Designing an antibody Fv against a putative pterin-4-alpha-carbinolamine dehydratase

The target is the putative pterin-4-alpha-carbinolamine dehydratase of Corynebacterium tapiri: MPPRLRGMTAEDLGAFEEVDGLLVADFETTDFNQGVKFVVAIGEAADKADHHPDVLLAYNSVTVTLKSHDVDAITSRDHRMARTITELHSAL

The starting binder, with its heavy chain (HC) and light chain (LC) each numbered sequentially: VH: QVQLQQSGDDLVKPGASVKLSCKASGYSFTSLLIDWIKQRPGQGLEWIGRIGTGKGTTYYNEIFKGKATLTVDISSSTAYIQLSSLSSEDSAVYFCARTIRIFRALPYWGQGTSVTVSS VL: DIQMTQSPASLSASVGETVTITCRTSGDISGYLAWYQQKQGKSPQLLVYNANNLRDGVPSRFSGSGSVTQYTLKISSLQPEDFGNYYCQHGYNGLYTFGGGTKVEIK

All structures and binding outcomes here are computed predictions, not measurements.

Q: Tag the design with asparagine in place of HC Lys55 as better, worse or a tie.

A: A predicted tie, so the parent sequence, the best design so far, stays. This CDR-H2 residue keeps its backbone hydrogen bond and packing with target Glu28 but leaves Thr30. Elsewhere, HC Arg101 meets target Ser61, and LC Tyr49 loses its hydrogen bond to target Asp20. The lysine's charge seems dispensable.

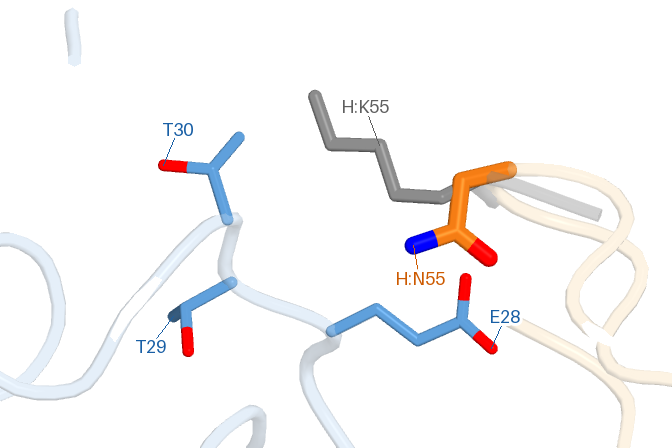
Asparagine (orange) in place of HC Lys55 (gray), with target Glu28, Thr29 and Thr30 in blue. These views use one predicted model apiece and draw its polar contacts as dashes; the text follows the consensus of the predictions, so the two can differ.

Q: Would lysine in place of LC Tyr49 likely compromise the binder's hold on the target?

A: Yes, the predicted hold weakens, and the swap is dropped. The framework tyrosine hydrogen-bonds to target Asp20. Lysine might seem a natural partner for that carboxylate, but this design has no reliably modelled placement, so contacts cannot explain the loss.

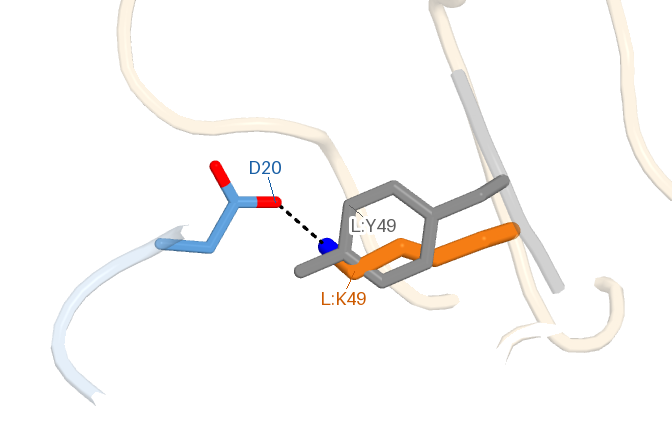
Lysine in place of LC Tyr49, with target Asp20.

Q: Would you expect serine in place of HC Ile100 to help the binder engage the target?

A: No, it is predicted to hinder engagement severely, so isoleucine stays. This CDR-H3 residue only grazes target Val19, Val24 and Asp26, yet with serine the binding arrangement becomes uncertain. Isoleucine's nonpolar bulk may support the loop or cover the two valines in a way a small polar side chain cannot.

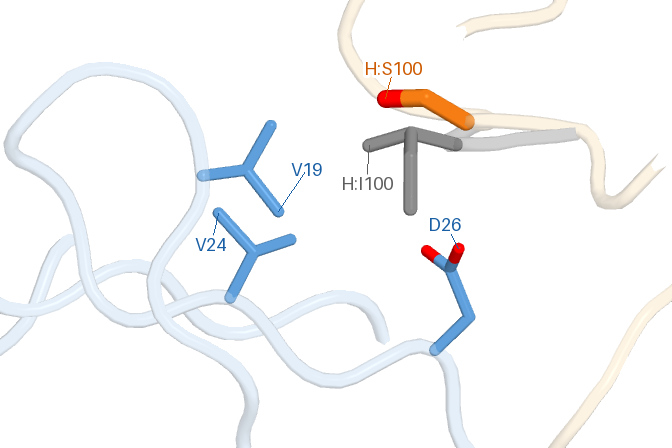
Serine in place of HC Ile100, overlaid on the parent structure, with target Val19, Val24 and Asp26.

Q: Better, worse or a tie: leucine in place of HC Ile102?

A: A tie in the predictions, leaving the parent sequence unchanged. Isoleucine in this CDR-H3 position rests against target Val24 and Thr63, while leucine keeps only Val24. Nonpolar contact with the valine may be enough.

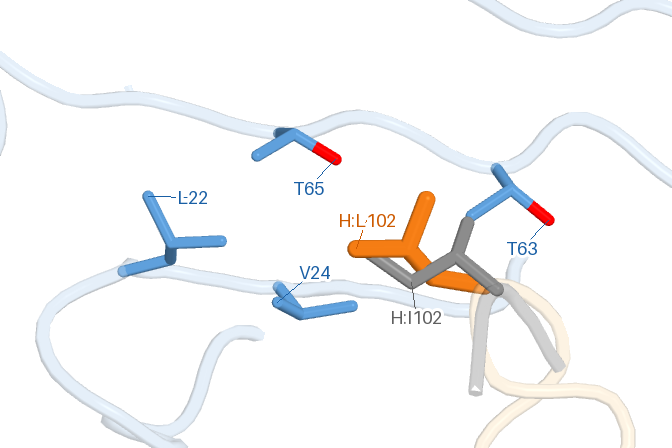
Leucine in place of HC Ile102, with target Leu22, Val24, Thr63 and Thr65.

Q: Is isoleucine in place of HC Leu32 likely to loosen the binder's hold?

A: Unlikely; the modelled hold stays about the same, and leucine remains. Neither side chain makes lasting contact with the target from this CDR-H1 position. HC Arg101 picks up a hydrogen bond to target Ser61, with no evident benefit.

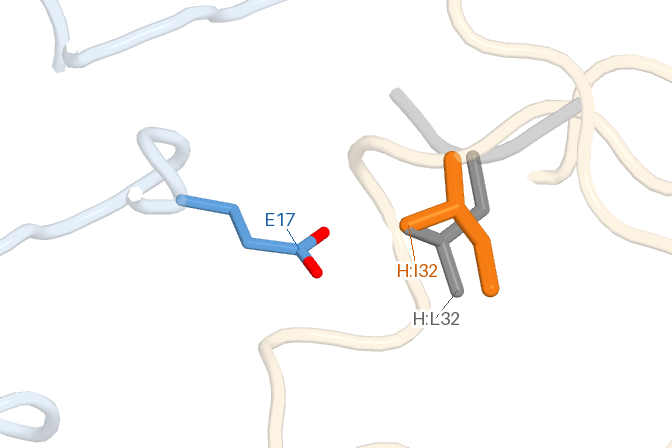
Isoleucine in place of HC Leu32, with target Glu17.

Q: Should arginine in place of HC Thr57 help the binder engage?

A: Yes, it is predicted to help, and this design becomes the parent sequence. Threonine only brushes target Glu28, whereas arginine extends from CDR-H2 to hydrogen-bond with the backbone of target Thr29. A long, positive donor plausibly suits this acidic neighbourhood. Meanwhile, HC Ser31 bonds to the backbone of target Ala15, HC Arg101 meets target Ser61, and LC Tyr49 gives up its bond to target Asp20.

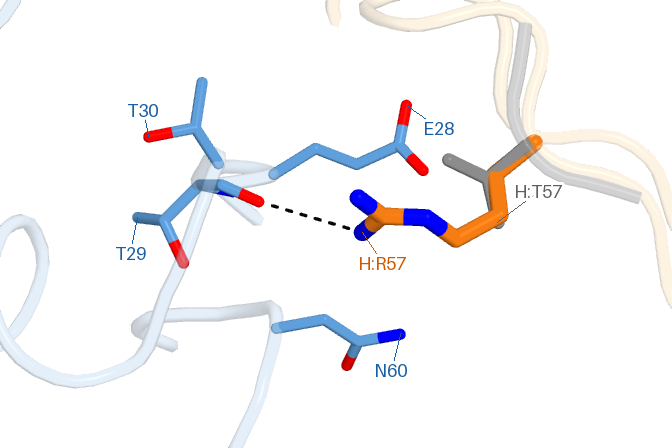
Arginine in place of HC Thr57, with target Glu28, Thr29, Thr30 and Asn60.

Q: Tag the design with asparagine in place of HC Ser31: better, worse or tie.

A: Better, as computed, and the swap is carried forward. In CDR-H1, serine's hydrogen bond to the backbone of target Ala15 gives way to packing against that residue. The larger amide may fill the space more fully, outweighing a bond that water could also supply.

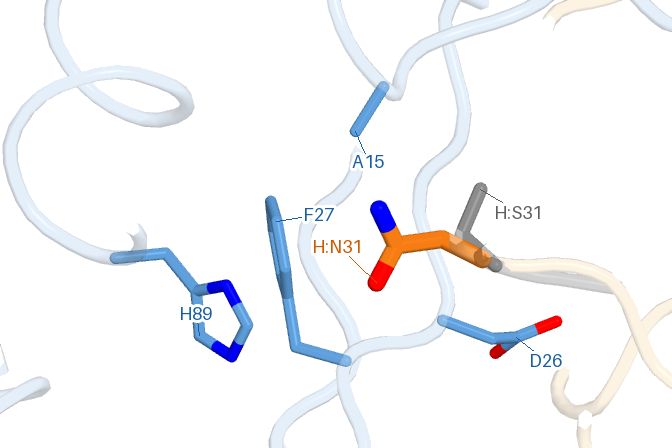
Asparagine in place of HC Ser31, with target Ala15, Asp26, Phe27 and His89.

Q: Would leucine in place of HC Arg101, together with phenylalanine in place of HC Arg104, compromise the hold?

A: Yes, the predicted hold is far weaker, and both CDR-H3 arginines stay. In the parent sequence, HC Arg101 makes a backbone hydrogen bond and a salt bridge with target Asp26 and lies against Ser61, while HC Arg104 has no consistent target partner. The new design cannot be placed with confidence. Removing two positive charges near an acidic surface may be responsible, but neither swap can be blamed individually.

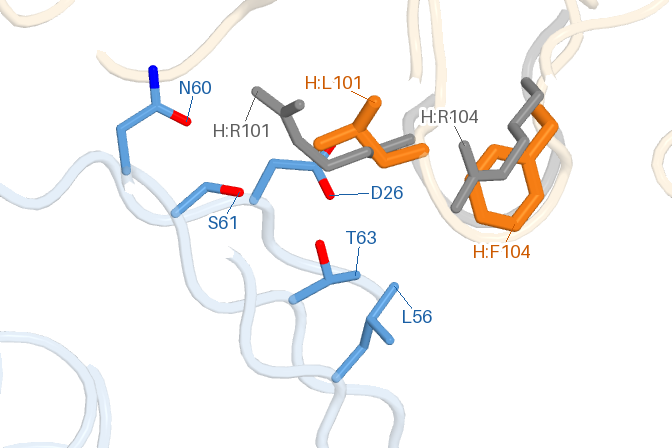
Leucine in place of HC Arg101 and phenylalanine in place of HC Arg104, with target Asp26, Leu56, Asn60, Ser61 and Thr63.

Q: Would you expect aspartate in place of HC Phe103 to aid engagement?

A: No, modelled engagement suffers greatly, and the swap is discarded. The CDR-H3 ring lies against target Val19 and Asp20; with aspartate, no dependable arrangement emerges. The swap probably both strips nonpolar cover from the valine and brings two negative charges together.

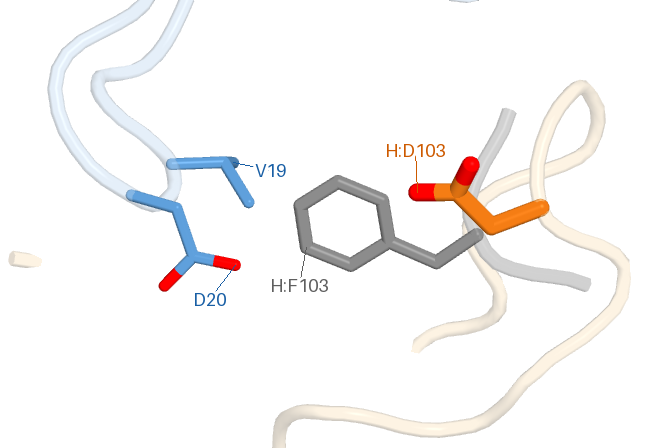
Aspartate in place of HC Phe103, with target Val19 and Asp20.

Q: Better, worse or a tie: valine in place of HC Gly26, plus leucine in place of HC Lys55?

A: Better by prediction, and both swaps enter the parent sequence. HC position 26, in CDR-H1, makes no regular target contact before or after. Leucine preserves lysine's backbone hydrogen bond to target Glu28 and its packing along Glu28, Thr29 and Thr30, while HC Arg101 loses its salt bridge to target Asp26. These contacts do not explain the gain, and the credit cannot be assigned to either swap.

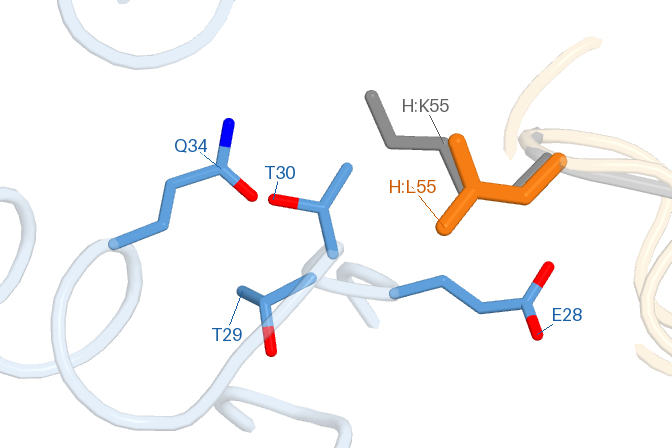
Leucine in place of HC Lys55, with target Glu28, Thr29, Thr30 and Gln34.

Q: Would phenylalanine in place of HC Tyr27 likely weaken the hold?

A: Unlikely; the computed hold is much the same, and tyrosine is retained. Either CDR-H1 ring leans on target Glu11, suggesting that the hydroxyl adds little. A hydrogen bond that the parent sequence now has, from HC Arg57 to the backbone of target Asn60, disappears without clear cost.

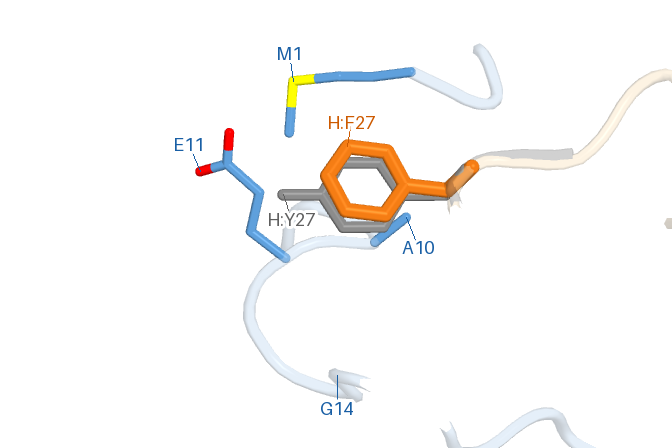
Phenylalanine in place of HC Tyr27, with target Met1, Ala10, Glu11 and Gly14.

Q: Do you expect glutamate in place of LC Tyr49 to help the binder engage?

A: No, it is predicted to hinder engagement, so the parent sequence stands. Tyrosine by now only skims target Asp20, and glutamate puts a like charge beside it. HC Phe103 loses contact with target Asp20, and HC Arg57 its bond to target Asn60, although HC Tyr108 and LC Arg55 gain packing against target Val19 and Asp20, respectively. Repulsion may contribute, but since lysine also fares worse, this position probably prefers an uncharged ring to either charge.

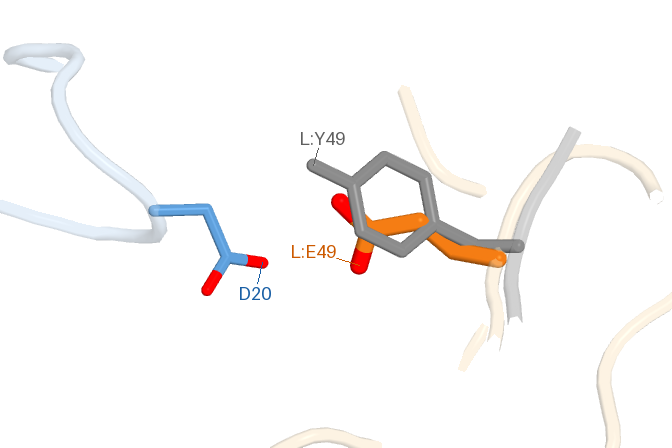
Glutamate in place of LC Tyr49, with target Asp20.

Q: Tag the design with leucine in place of HC Ile100 as better, worse or a tie.

A: A computed tie, and the swap is not kept. Isoleucine lightly touches target Glu17, Val19, Val24 and Asp26, while leucine settles against Val19. Packing appears between HC Tyr27 and target Ala10, HC Arg101 and target Asp26, and LC Arg55 and target Asp20. It vanishes between HC Ile102 and target Thr63, and between HC Phe103 and target Asp20. An aliphatic side chain of the same size apparently serves equally well.

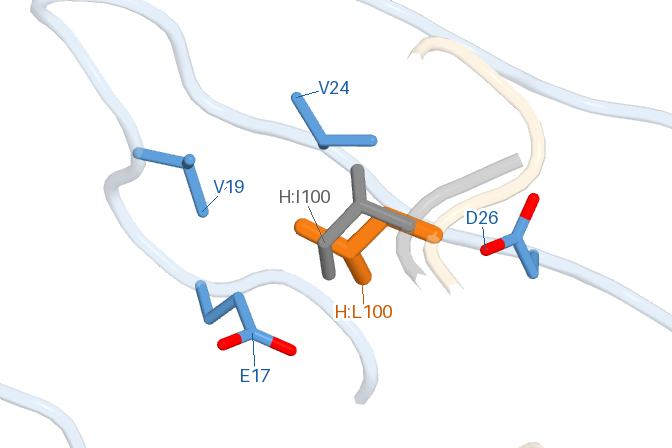
Leucine in place of HC Ile100, with target Glu17, Val19, Val24 and Asp26.

Q: Is tryptophan in place of HC Ile100 likely to compromise the hold?

A: Yes, the predicted hold weakens sharply, and isoleucine stays. Tryptophan trades isoleucine's light touches for packing against target Val19, as leucine does, but the binder's grip on target Asp26 changes: HC Arg101 loses its backbone hydrogen bond there, and HC Leu33 its packing. The bond from HC Arg57 to target Asn60 also goes. New contacts from HC Asn31 and Arg101 to target Asp26, and from HC Arg98 to target Glu17, do not compensate. The bulky indole probably pushes its neighbours out of position.

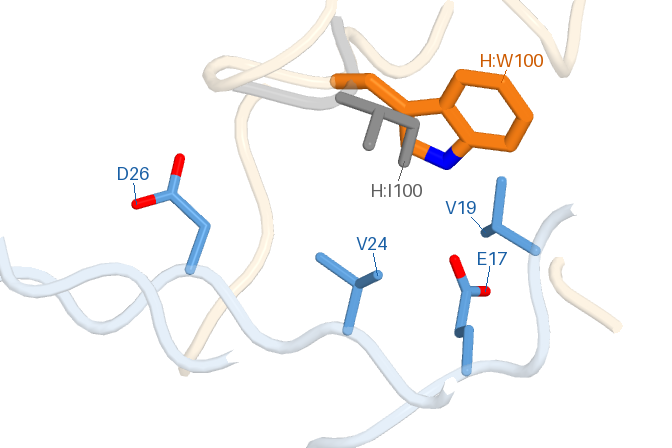
Tryptophan in place of HC Ile100, with target Glu17, Val19, Val24 and Asp26.

Q: Would you expect serine in place of HC Asn31 to help engagement?

A: No, the modelling says it should hinder engagement, so asparagine remains. Asparagine now nestles against target Ala15 and Phe27, whereas serine scarcely reaches Ala15 and Asp26. HC Arg57 again loses its bond to target Asn60. The result agrees with the earlier, opposite swap and supports the idea that the amide fills this space better.

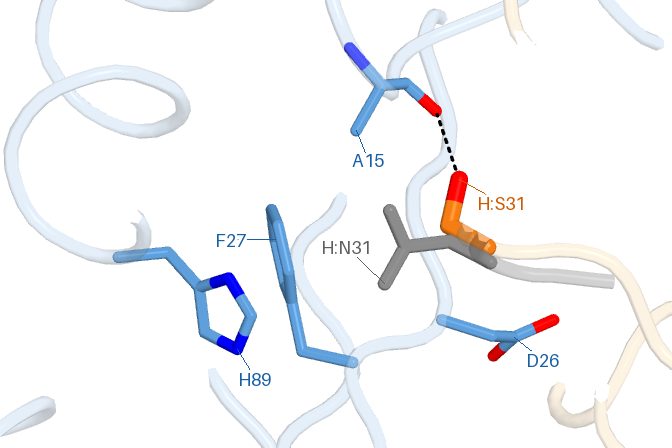
Serine in place of HC Asn31, with target Ala15, Asp26, Phe27 and His89.

The best design overall has valine in place of HC Gly26, asparagine in place of HC Ser31, leucine in place of HC Lys55 and arginine in place of HC Thr57. It is predicted to bind far better than the start, through a confidently modelled interface. Its sequence: VH: QVQLQQSGDDLVKPGASVKLSCKASVYSFTNLLIDWIKQRPGQGLEWIGRIGTGLGRTYYNEIFKGKATLTVDISSSTAYIQLSSLSSEDSAVYFCARTIRIFRALPYWGQGTSVTVSS VL: DIQMTQSPASLSASVGETVTITCRTSGDISGYLAWYQQKQGKSPQLLVYNANNLRDGVPSRFSGSGSVTQYTLKISSLQPEDFGNYYCQHGYNGLYTFGGGTKVEIK

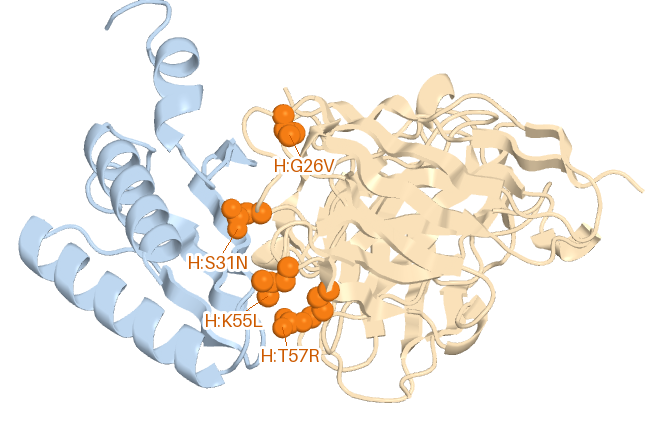
The final complex, with the target pale blue, the binder pale orange and the side chains that differ from the start as orange spheres.

The predictions favor a binder that meets this target's acidic residues with positive charges and backbone hydrogen bonds. HC Arg57, HC Arg98 and LC Arg55 form salt bridges with target Glu28, Glu17 and Asp20, respectively, while the backbones of HC Leu55, HC Arg101 and LC Asp56 bond to target Glu28, Asp26 and Asp20. HC Arg57 also reaches the backbone of target Thr29 and Asn60, and HC Tyr59 bonds to target Asn60. Arginine at HC 57 and asparagine at HC 31 are the choices that each improve predicted binding on their own.

Over target Val19 and Val24, the predictions favor nonpolar CDR-H3 side chains: phenylalanine at HC 103, and isoleucine or leucine at HC 100 and 102. HC 27 accepts either tyrosine or phenylalanine, and HC 55 needs no charge. They disfavor a small polar or very bulky residue at HC 100, an acid at HC 103, either charge at LC 49, and replacing HC Arg101 and Arg104 together with nonpolar residues.